The surface this nanobody covers on its target, a YHS domain-containing protein from Pseudomonadota, is a short, largely hydrophobic strand flanked by helices and loops that carry both nonpolar and acidic side chains.

Target sequence: MTLTRRRAIAIALASMTAGFPVLAEELISTDSSNLALSGYDPVAYFTQSKPVEGSPDINLEWQGANWQFASPEHRAMFADNPDKYAPRYGGFCAGGMSLGRKTVVDPEAWMIVDGKLFMGGSHGAIAYMEKDTDEKIAKADKNWETLGVTN

Starting nanobody sequence: EVQLLESGGGEVQPGGSLRLSCAASGSISRFAFLSWYRQAPGKQREWVSTIGVFDVTNYAESVKGRFTISRDNAKNTLYLQMSSLRAEDTAVYYCARGLSGSSWRTDNASYWGQGTLVTVKP

Predicted starting complex, target first:
């Protein structure tokens, strides 16, 4: 399953003009329908301290991905300051990022450290991140410099 | 590791007030959750109140309107202001901290203080 809905299928092989592969940067982890965070509301982790599914009718495009919210108020909060509420590393697993890879996440596996939201691919990945947290975040931040570039 | 130490418990008459404090050995601003729990003799530990990173507060139904959770990040201290105390509020009160929802469970938290006893006289 692609992390950014490619399927494009990013192939450097050539030949056909239609469908010719284009290498693209994956800034936000999305499903095949370009939906970030499996449609969960990123603001609710802060305001309600739990994972909350958003509504397809309450959405916003940000950084090329579709984000959904449980209320118009949460959408407005995100629109006003998306960097405050968006999960770190584009919503890819923080544990995987600390190890140098992009992996998909479970919206039920999350943590907030120093006001920043981090996702995990599993509760085990979050438990991994909860030990030596500052060191692992530093590794993830450094790996993101390479894996998360826009150009 | 941030350690937690509760204080402020004691004996009080019904209808009285107490303020519990939870002193942390380090910064509390980094935690997603700071909470109070309590355990009456012979009963399971139960959740009382939680304050989140944006100071959004939540309370167990049994204490709504009577207890107020707050924190002072500069002093690394969590508080529980209890008023209109009743006999059923008699318990050992514990503070707890957590980074994540998956590690923040009412029955298995590994990040507890030592507890402070509150006794509401009959």

The target's strand runs from W110 to V113. In the binder's CDR1, A32 lies against target I112 and F33 against S49 and W110, while R30 forms a backbone hydrogen bond with D114 and a salt bridge with D134. CDR2 covers target F46, T47 and their surroundings. In CDR3, L99 pairs its backbone with target I112, and S100 and S103 hydrogen-bond to E130. Every structure and outcome here is computed, and no binding has been measured.

## Positions 100 and 103

What happens when the binder goes from S to A at position 100 and S to R at position 103? The pair is predicted to be beneficial, and this variant becomes the current lead.

Both serines give up their hydrogen bonds to target E130. A100 rests against E130 instead of M111, and R103 only grazes E108. Elsewhere, binder R30 gains a salt bridge to D114 and contact with V113, and L99 reaches M111. These gains may outweigh the lost bonds, though neither replacement can be credited alone.

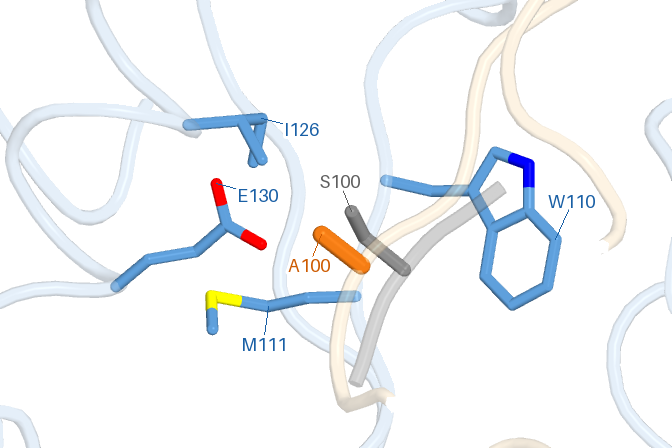
S to A at position 100, with the old side chain gray, the new one orange, and target W110, M111, I126 and E130 blue. In every panel, a dashed line is a polar contact in that particular model; only those that persist from model to model count as bonds in the text.

## Positions 99 and 110

How does the binder fare with L to M at position 99 and S to R at position 110? It scores below the current lead.

Methionine keeps leucine's contacts with target M111, V113 and T133, along with the backbone bond to I112. Binder position 110 loses a faint touch on E130, binder Y111 gains a hydrogen bond to that residue's backbone, and R30 leaves V113. Such small exchanges do not clearly explain the decline.

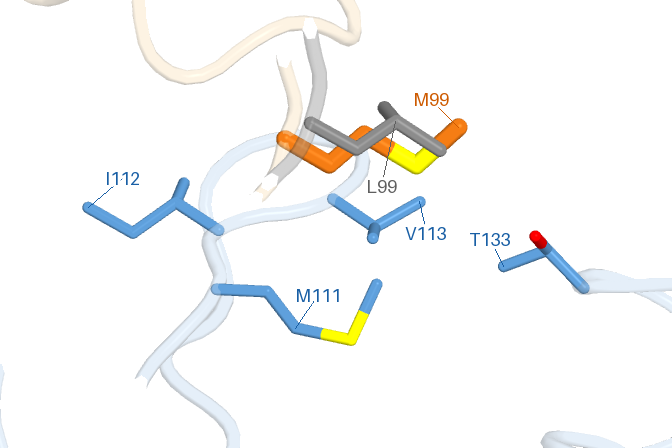
L to M at position 99, beside target M111, I112, V113 and T133.

## Positions 32 and 106

What would you expect from A to T at position 32 with T to R at position 106? The combination is computed to be strongly unfavorable, and the binder can no longer be placed reliably.

In the current lead, A32 sits against target I112, while T106 has no lasting partner on the target. A branched threonine may be too large for the alanine's space, but arginine could also disturb CDR3.

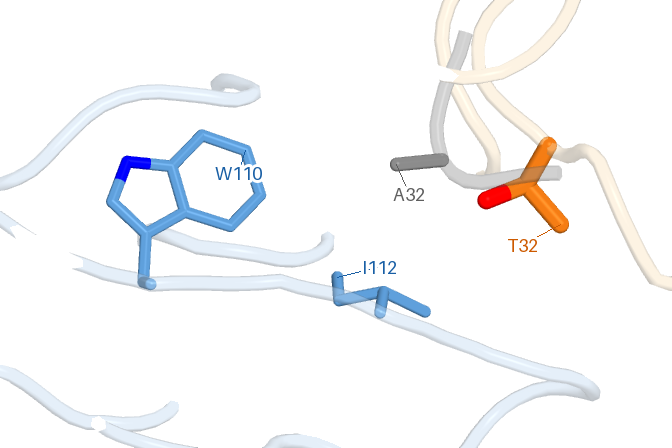
A to T at position 32 near target W110 and I112, with the variant overlaid on the earlier pose.

## Positions 54 and 103

Which way do F to D at position 54 and R to H at position 103 move the design? Computed binding goes down.

Binder F54 lies against target F46, T47 and Y85, and aspartate holds none of these contacts, as one might expect of a small charged group facing aromatic rings. H103 loses arginine's marginal contact with E108. Binder V53 gains F46, but R30 loses its backbone bond to D114 and its close fit against V113 and D114.

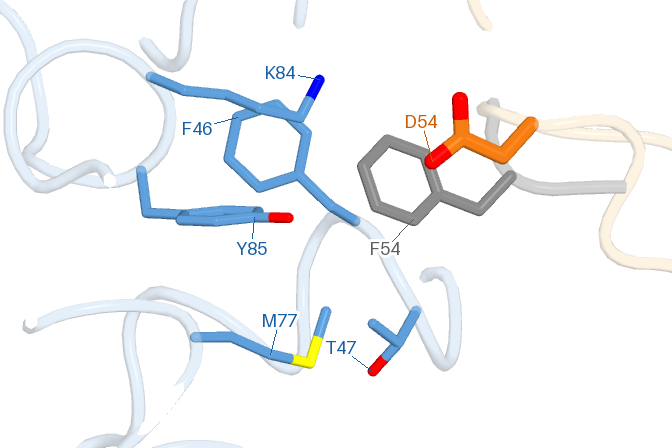
F to D at position 54, with target F46, T47, K84 and Y85.

## Positions 30 and 52

Suppose the replacements are R to L at position 30 and G to Q at position 52: what follows? The variant scores far below the current lead, with no trustworthy binding arrangement.

Leucine cannot reproduce R30's salt bridges to target D114 and D134. Glutamine adds a long side chain where glycine just brushes target S49. Lost charge pairing, crowding or both could be responsible.

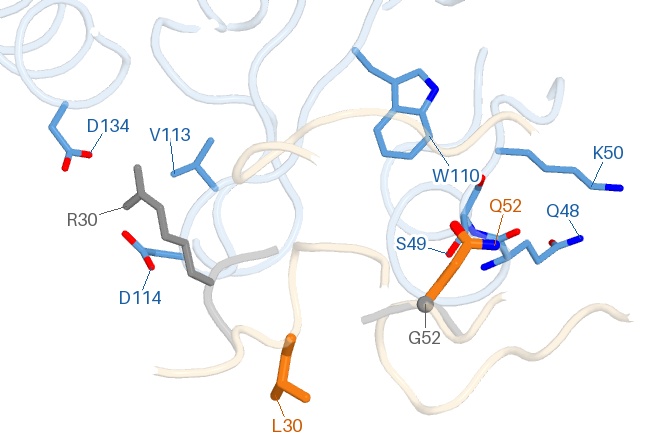
R to L at position 30 and G to Q at position 52, overlaid on the earlier pose near target S49, D114 and D134.

## Positions 30 and 54

And what of R to H at position 30 with F to Y at position 54? They are predicted to be strongly deleterious, leaving the binder's placement uncertain.

Histidine is shorter than arginine and mostly uncharged, so it is probably a poor partner for target D114 and D134. Tyrosine adds a hydroxyl to a ring that lies against target F46, T47 and Y85 in the current lead. Its own effect cannot be separated here.

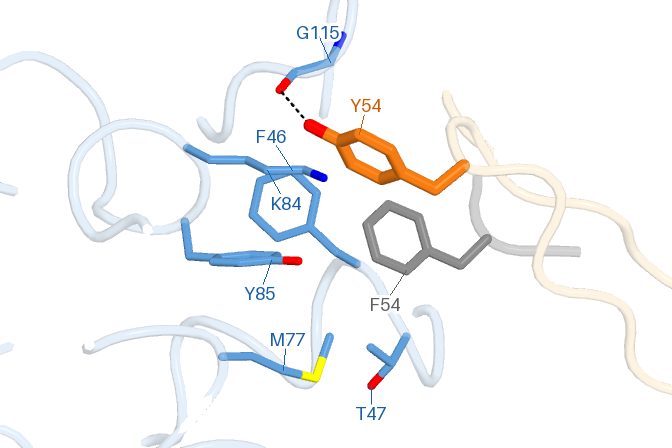
F to Y at position 54, among target F46, T47, M77, K84 and Y85.

## Positions 52 and 102

Do G to T at position 52 and S to A at position 102 help or hurt? Computed binding goes down sharply, and no dependable complex emerges.

The original residues make only glancing contacts, G52 with target S49 and S102 with W110, so lost contacts explain little. Glycine may provide clearance or a backbone shape that threonine cannot, although alanine may contribute too.

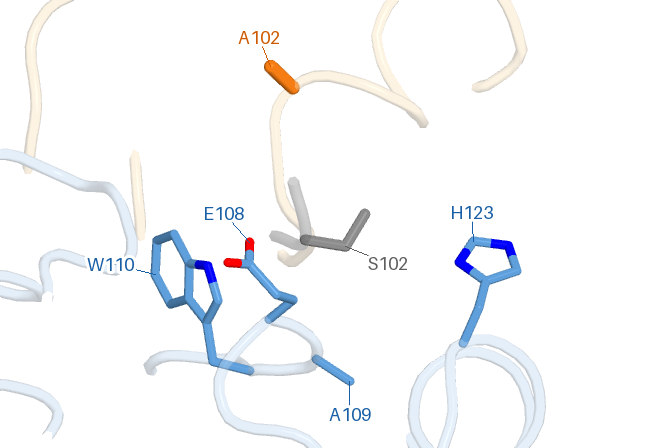
S to A at position 102, superimposed on the earlier pose near target E108, A109, W110 and H123.

## Positions 31 and 103

What comes of F to I at position 31 together with R to P at position 103? This variant is computed to be highly unfavorable, with no convincing placement on the target.

Binder F31 only skims target I112, as R103 does E108. The cause may therefore lie in loop shape: isoleucine could alter how CDR1 folds, and proline restricts the CDR3 backbone.

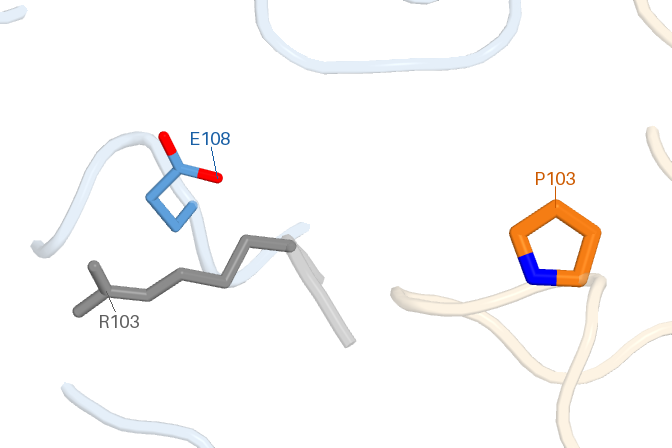
R to P at position 103 near target E108, with the variant superimposed on the earlier pose.

## Positions 29 and 52

Where do S to E at position 29 and G to Y at position 52 leave the binder? It scores far below the current lead, and its position on the target is unresolved.

S29 lies at the edge of target D114, so glutamate could bring like charges together. Tyrosine introduces a large ring near target S49, where glycine takes almost no room. Either explanation is plausible.

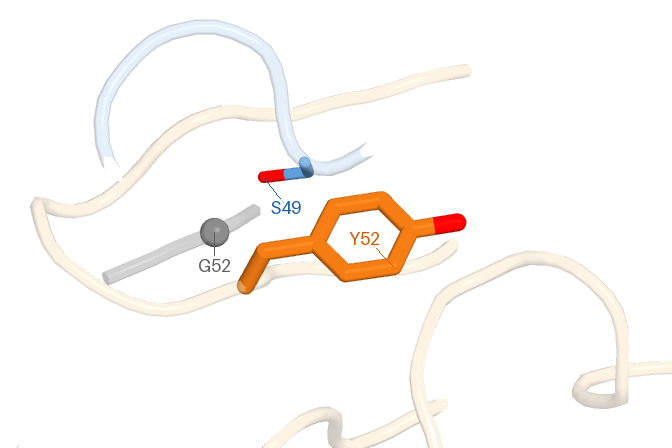
G to Y at position 52, next to target S49.

## Positions 99 and 103

How about L to Y at position 99 and R to G at position 103? Computed binding goes up, and both replacements pass into the current lead.

Tyrosine keeps leucine's contacts with target M111, V113 and T133 and the backbone bond to I112. Glycine drops the slight contact with E108, and binder R30 loses V113. The contacts alone do not explain the gain. The ring may fill its site better, or glycine may let CDR3 settle more comfortably.

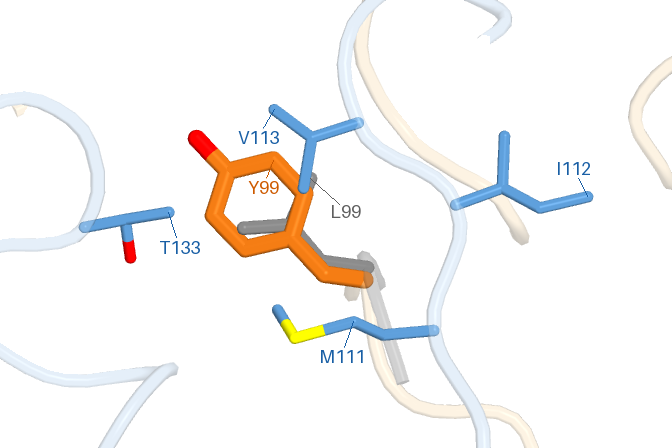
L to Y at position 99, against target M111, I112, V113 and T133.

## Positions 99 and 101

What is the effect of Y to W at position 99 with G to V at position 101? The pair is predicted to be strongly deleterious.

Tryptophan retains tyrosine's contacts and adds target E130. Binder G101, however, hydrogen-bonds to target W110 through its backbone, and valine trades that bonding for simple packing. This loss is a likely cause, though the larger ring at position 99 could also strain the fit.

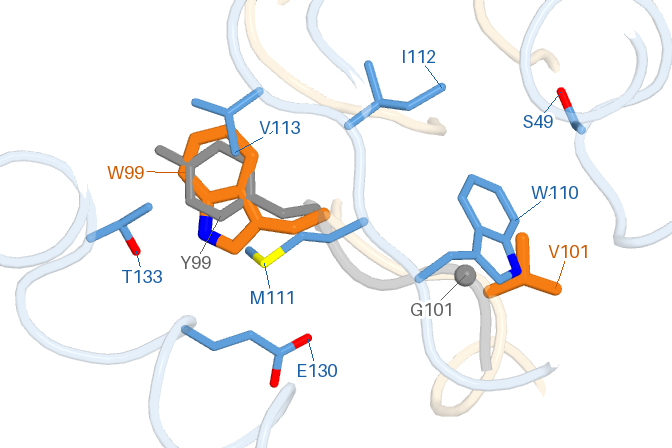
Y to W at position 99 and G to V at position 101, along target W110 to V113 and near E130 and T133.

## Positions 54 and 99

How should F to E at position 54 and Y to L at position 99 turn out? The variant scores far below the current lead.

Glutamate forms a salt bridge with target K84 but surrenders the ring's packing against F46, T47, K84 and Y85. Leucine preserves the contacts at position 99 and adds a backbone hydrogen bond to E130, while binder F33 loses S49. The new polar bonds seem a poor exchange for covering a nonpolar patch.

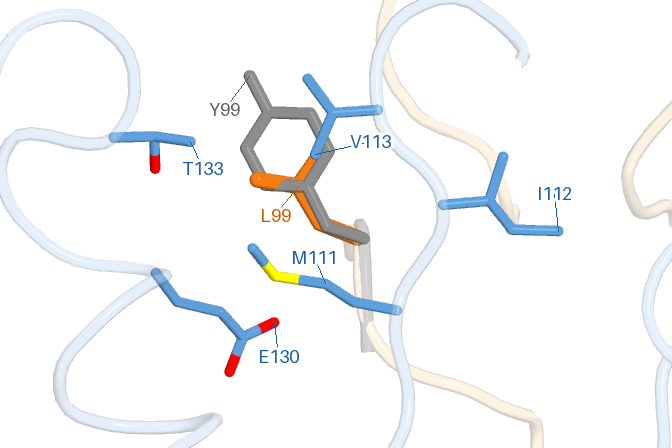
Y to L at position 99, with target M111, I112, V113, E130 and T133.

## Positions 52 and 99

What if Y to L at position 99 comes with G to N at position 52 instead? The result is computed to be unfavorable.

N52 hydrogen-bonds to target S49 and the backbone of F46, and L99 keeps tyrosine's partners. Binder R30 regains V113, while V56 loses Q48. A side chain can thus be modelled at position 52, but its new bonds may not repay a small CDR2 adjustment or the loss of the ring at position 99.

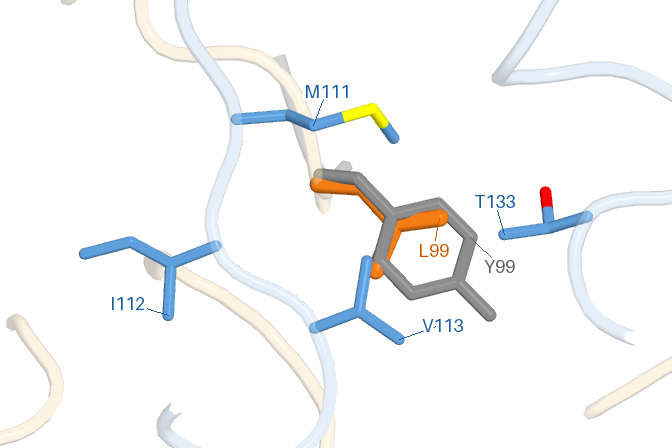
Y to L at position 99, beside target M111, I112, V113 and T133.

## Positions 30 and 56

How does the design respond to R to D at position 30 and V to Y at position 56? Computed binding goes down steeply.

Aspartate loses the salt bridges to target D114 and D134 and the backbone bond to D114, and it puts a negative charge beside that acidic residue. The binder shifts: Y56 meets T47 whereas valine met Q48, N58 bonds to the T47 backbone, and F54 loses T47. Repulsion plausibly drives this, perhaps aided by tyrosine's bulk.

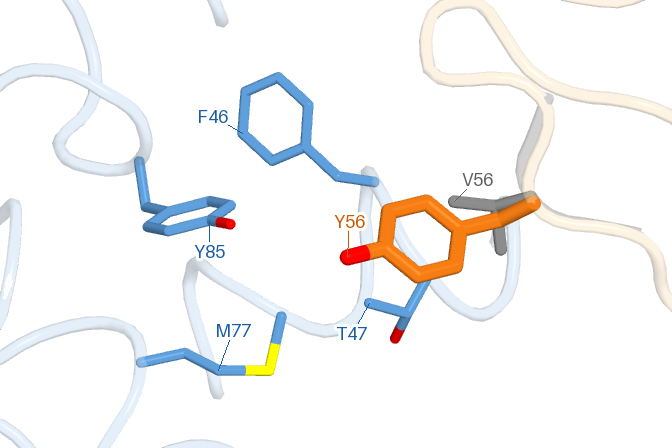
V to Y at position 56 near target F46, T47, M77 and Y85, with the old binder overlaid on the new pose.

## Positions 99 and 102

What do Y to N at position 99 and S to D at position 102 bring? They are predicted to be deleterious.

Asparagine keeps target V113 and the backbone pairing with I112, even adding a hydrogen bond there, but it no longer reaches M111 or T133. D102 comes just within reach of H123, where serine had no regular partner, and binder V56 loses Q48. A small polar residue at position 99 probably leaves too much nonpolar surface uncovered.

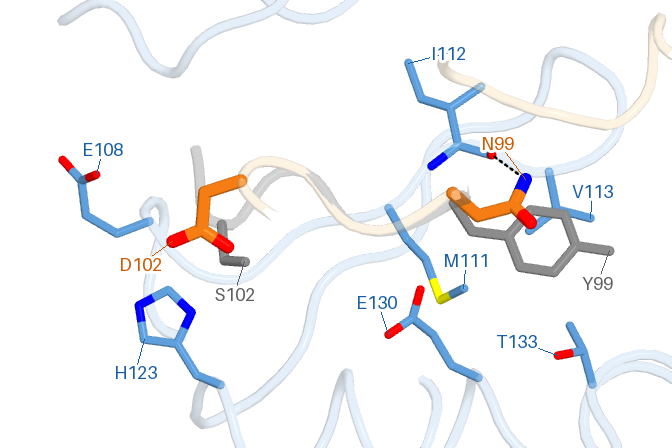
Y to N at position 99 and S to D at position 102, with target M111, I112, V113, H123 and T133.

## Positions 30 and 33

What is your guess for R to K at position 30 with F to Q at position 33? This variant is computed to be strongly unfavorable.

Lysine keeps the D134 salt bridge and the backbone bond to target D114, and gains V113, but loses the D114 salt bridge. Glutamine bonds to the S49 backbone while giving up the ring's contacts with S49 and W110. Both losses may matter, and new contacts from binder W104 to H123 and I126 apparently do not compensate.

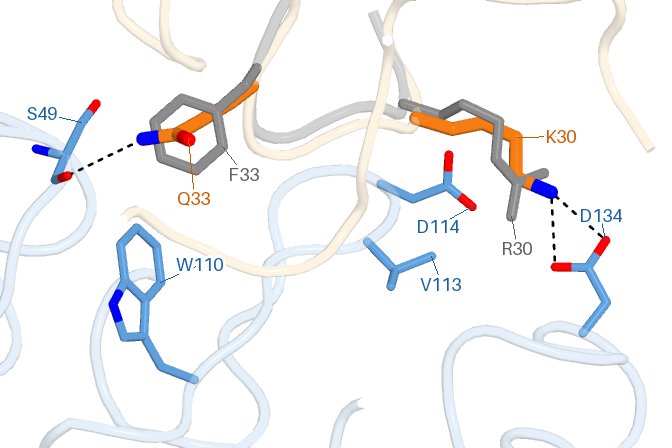
R to K at position 30 and F to Q at position 33, with target S49, W110, V113, D114 and D134.

## Positions 54 and 99 again

What happens with F to M at position 54 and Y to F at position 99? The variant scores above the current lead and takes its place.

Methionine stays against target F46 and T47 while releasing K84 and Y85. Phenylalanine keeps all of tyrosine's contacts, suggesting that the hydroxyl is dispensable. A flexible nonpolar chain may fit better at position 54, or a less polar ring may suit position 99, but the contacts do not settle which.

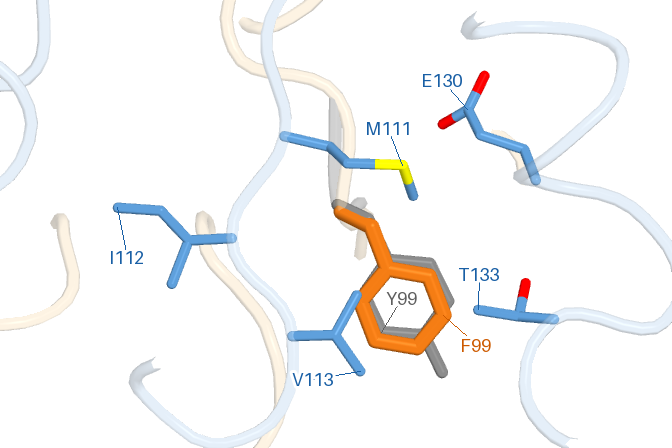
Y to F at position 99, among target M111, I112, V113, E130 and T133.

## The resulting design

That last variant is the best overall and scores far above the start, with a moderately confident predicted interface. Its net replacements are F to M at position 54, L to F at position 99, S to A at position 100 and S to G at position 103.

Final nanobody sequence: EVQLLESGGGEVQPGGSLRLSCAASGSISRFAFLSWYRQAPGKQREWVSTIGVMDVTNYAESVKGRFTISRDNAKNTLYLQMSSLRAEDTAVYYCARGFAGSGWRTDNASYWGQGTLVTVKP

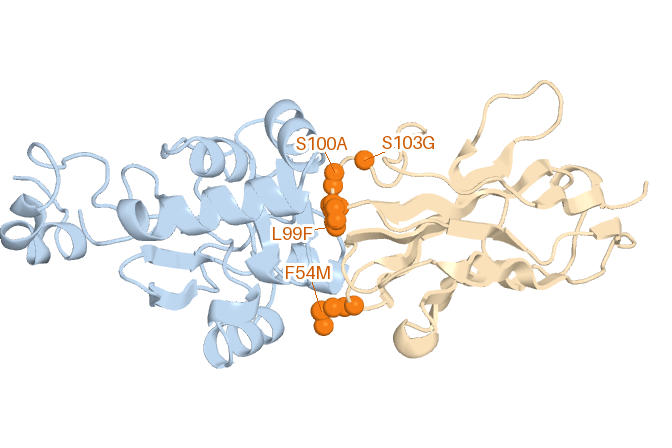
The whole final complex, with the target pale blue, the binder pale orange and side chains that differ from the start as orange spheres.

What, then, does this target want? Because replacements come in pairs, preferences at single positions remain inferences. Along the target's strand, the predictions favor backbone pairing from binder positions 99 and 101 to I112 and W110. Phenylalanine or tyrosine at 99 covers target M111, V113 and T133, accompanied by small residues: alanine at 100 and glycine at 101 and 103.

In CDR1, they favor arginine at 30 facing target D114 and D134, alanine at 32 against I112, and phenylalanine at 33 against W110. In CDR2, they favor glycine at 52 and a nonpolar methionine or phenylalanine at 54 over target F46 and T47, supported by valines at 53 and 56. They disfavor acidic residues at binder positions 30 and 54, added bulk at 32, 52 and 101, and trading nonpolar coverage for a new hydrogen bond or salt bridge.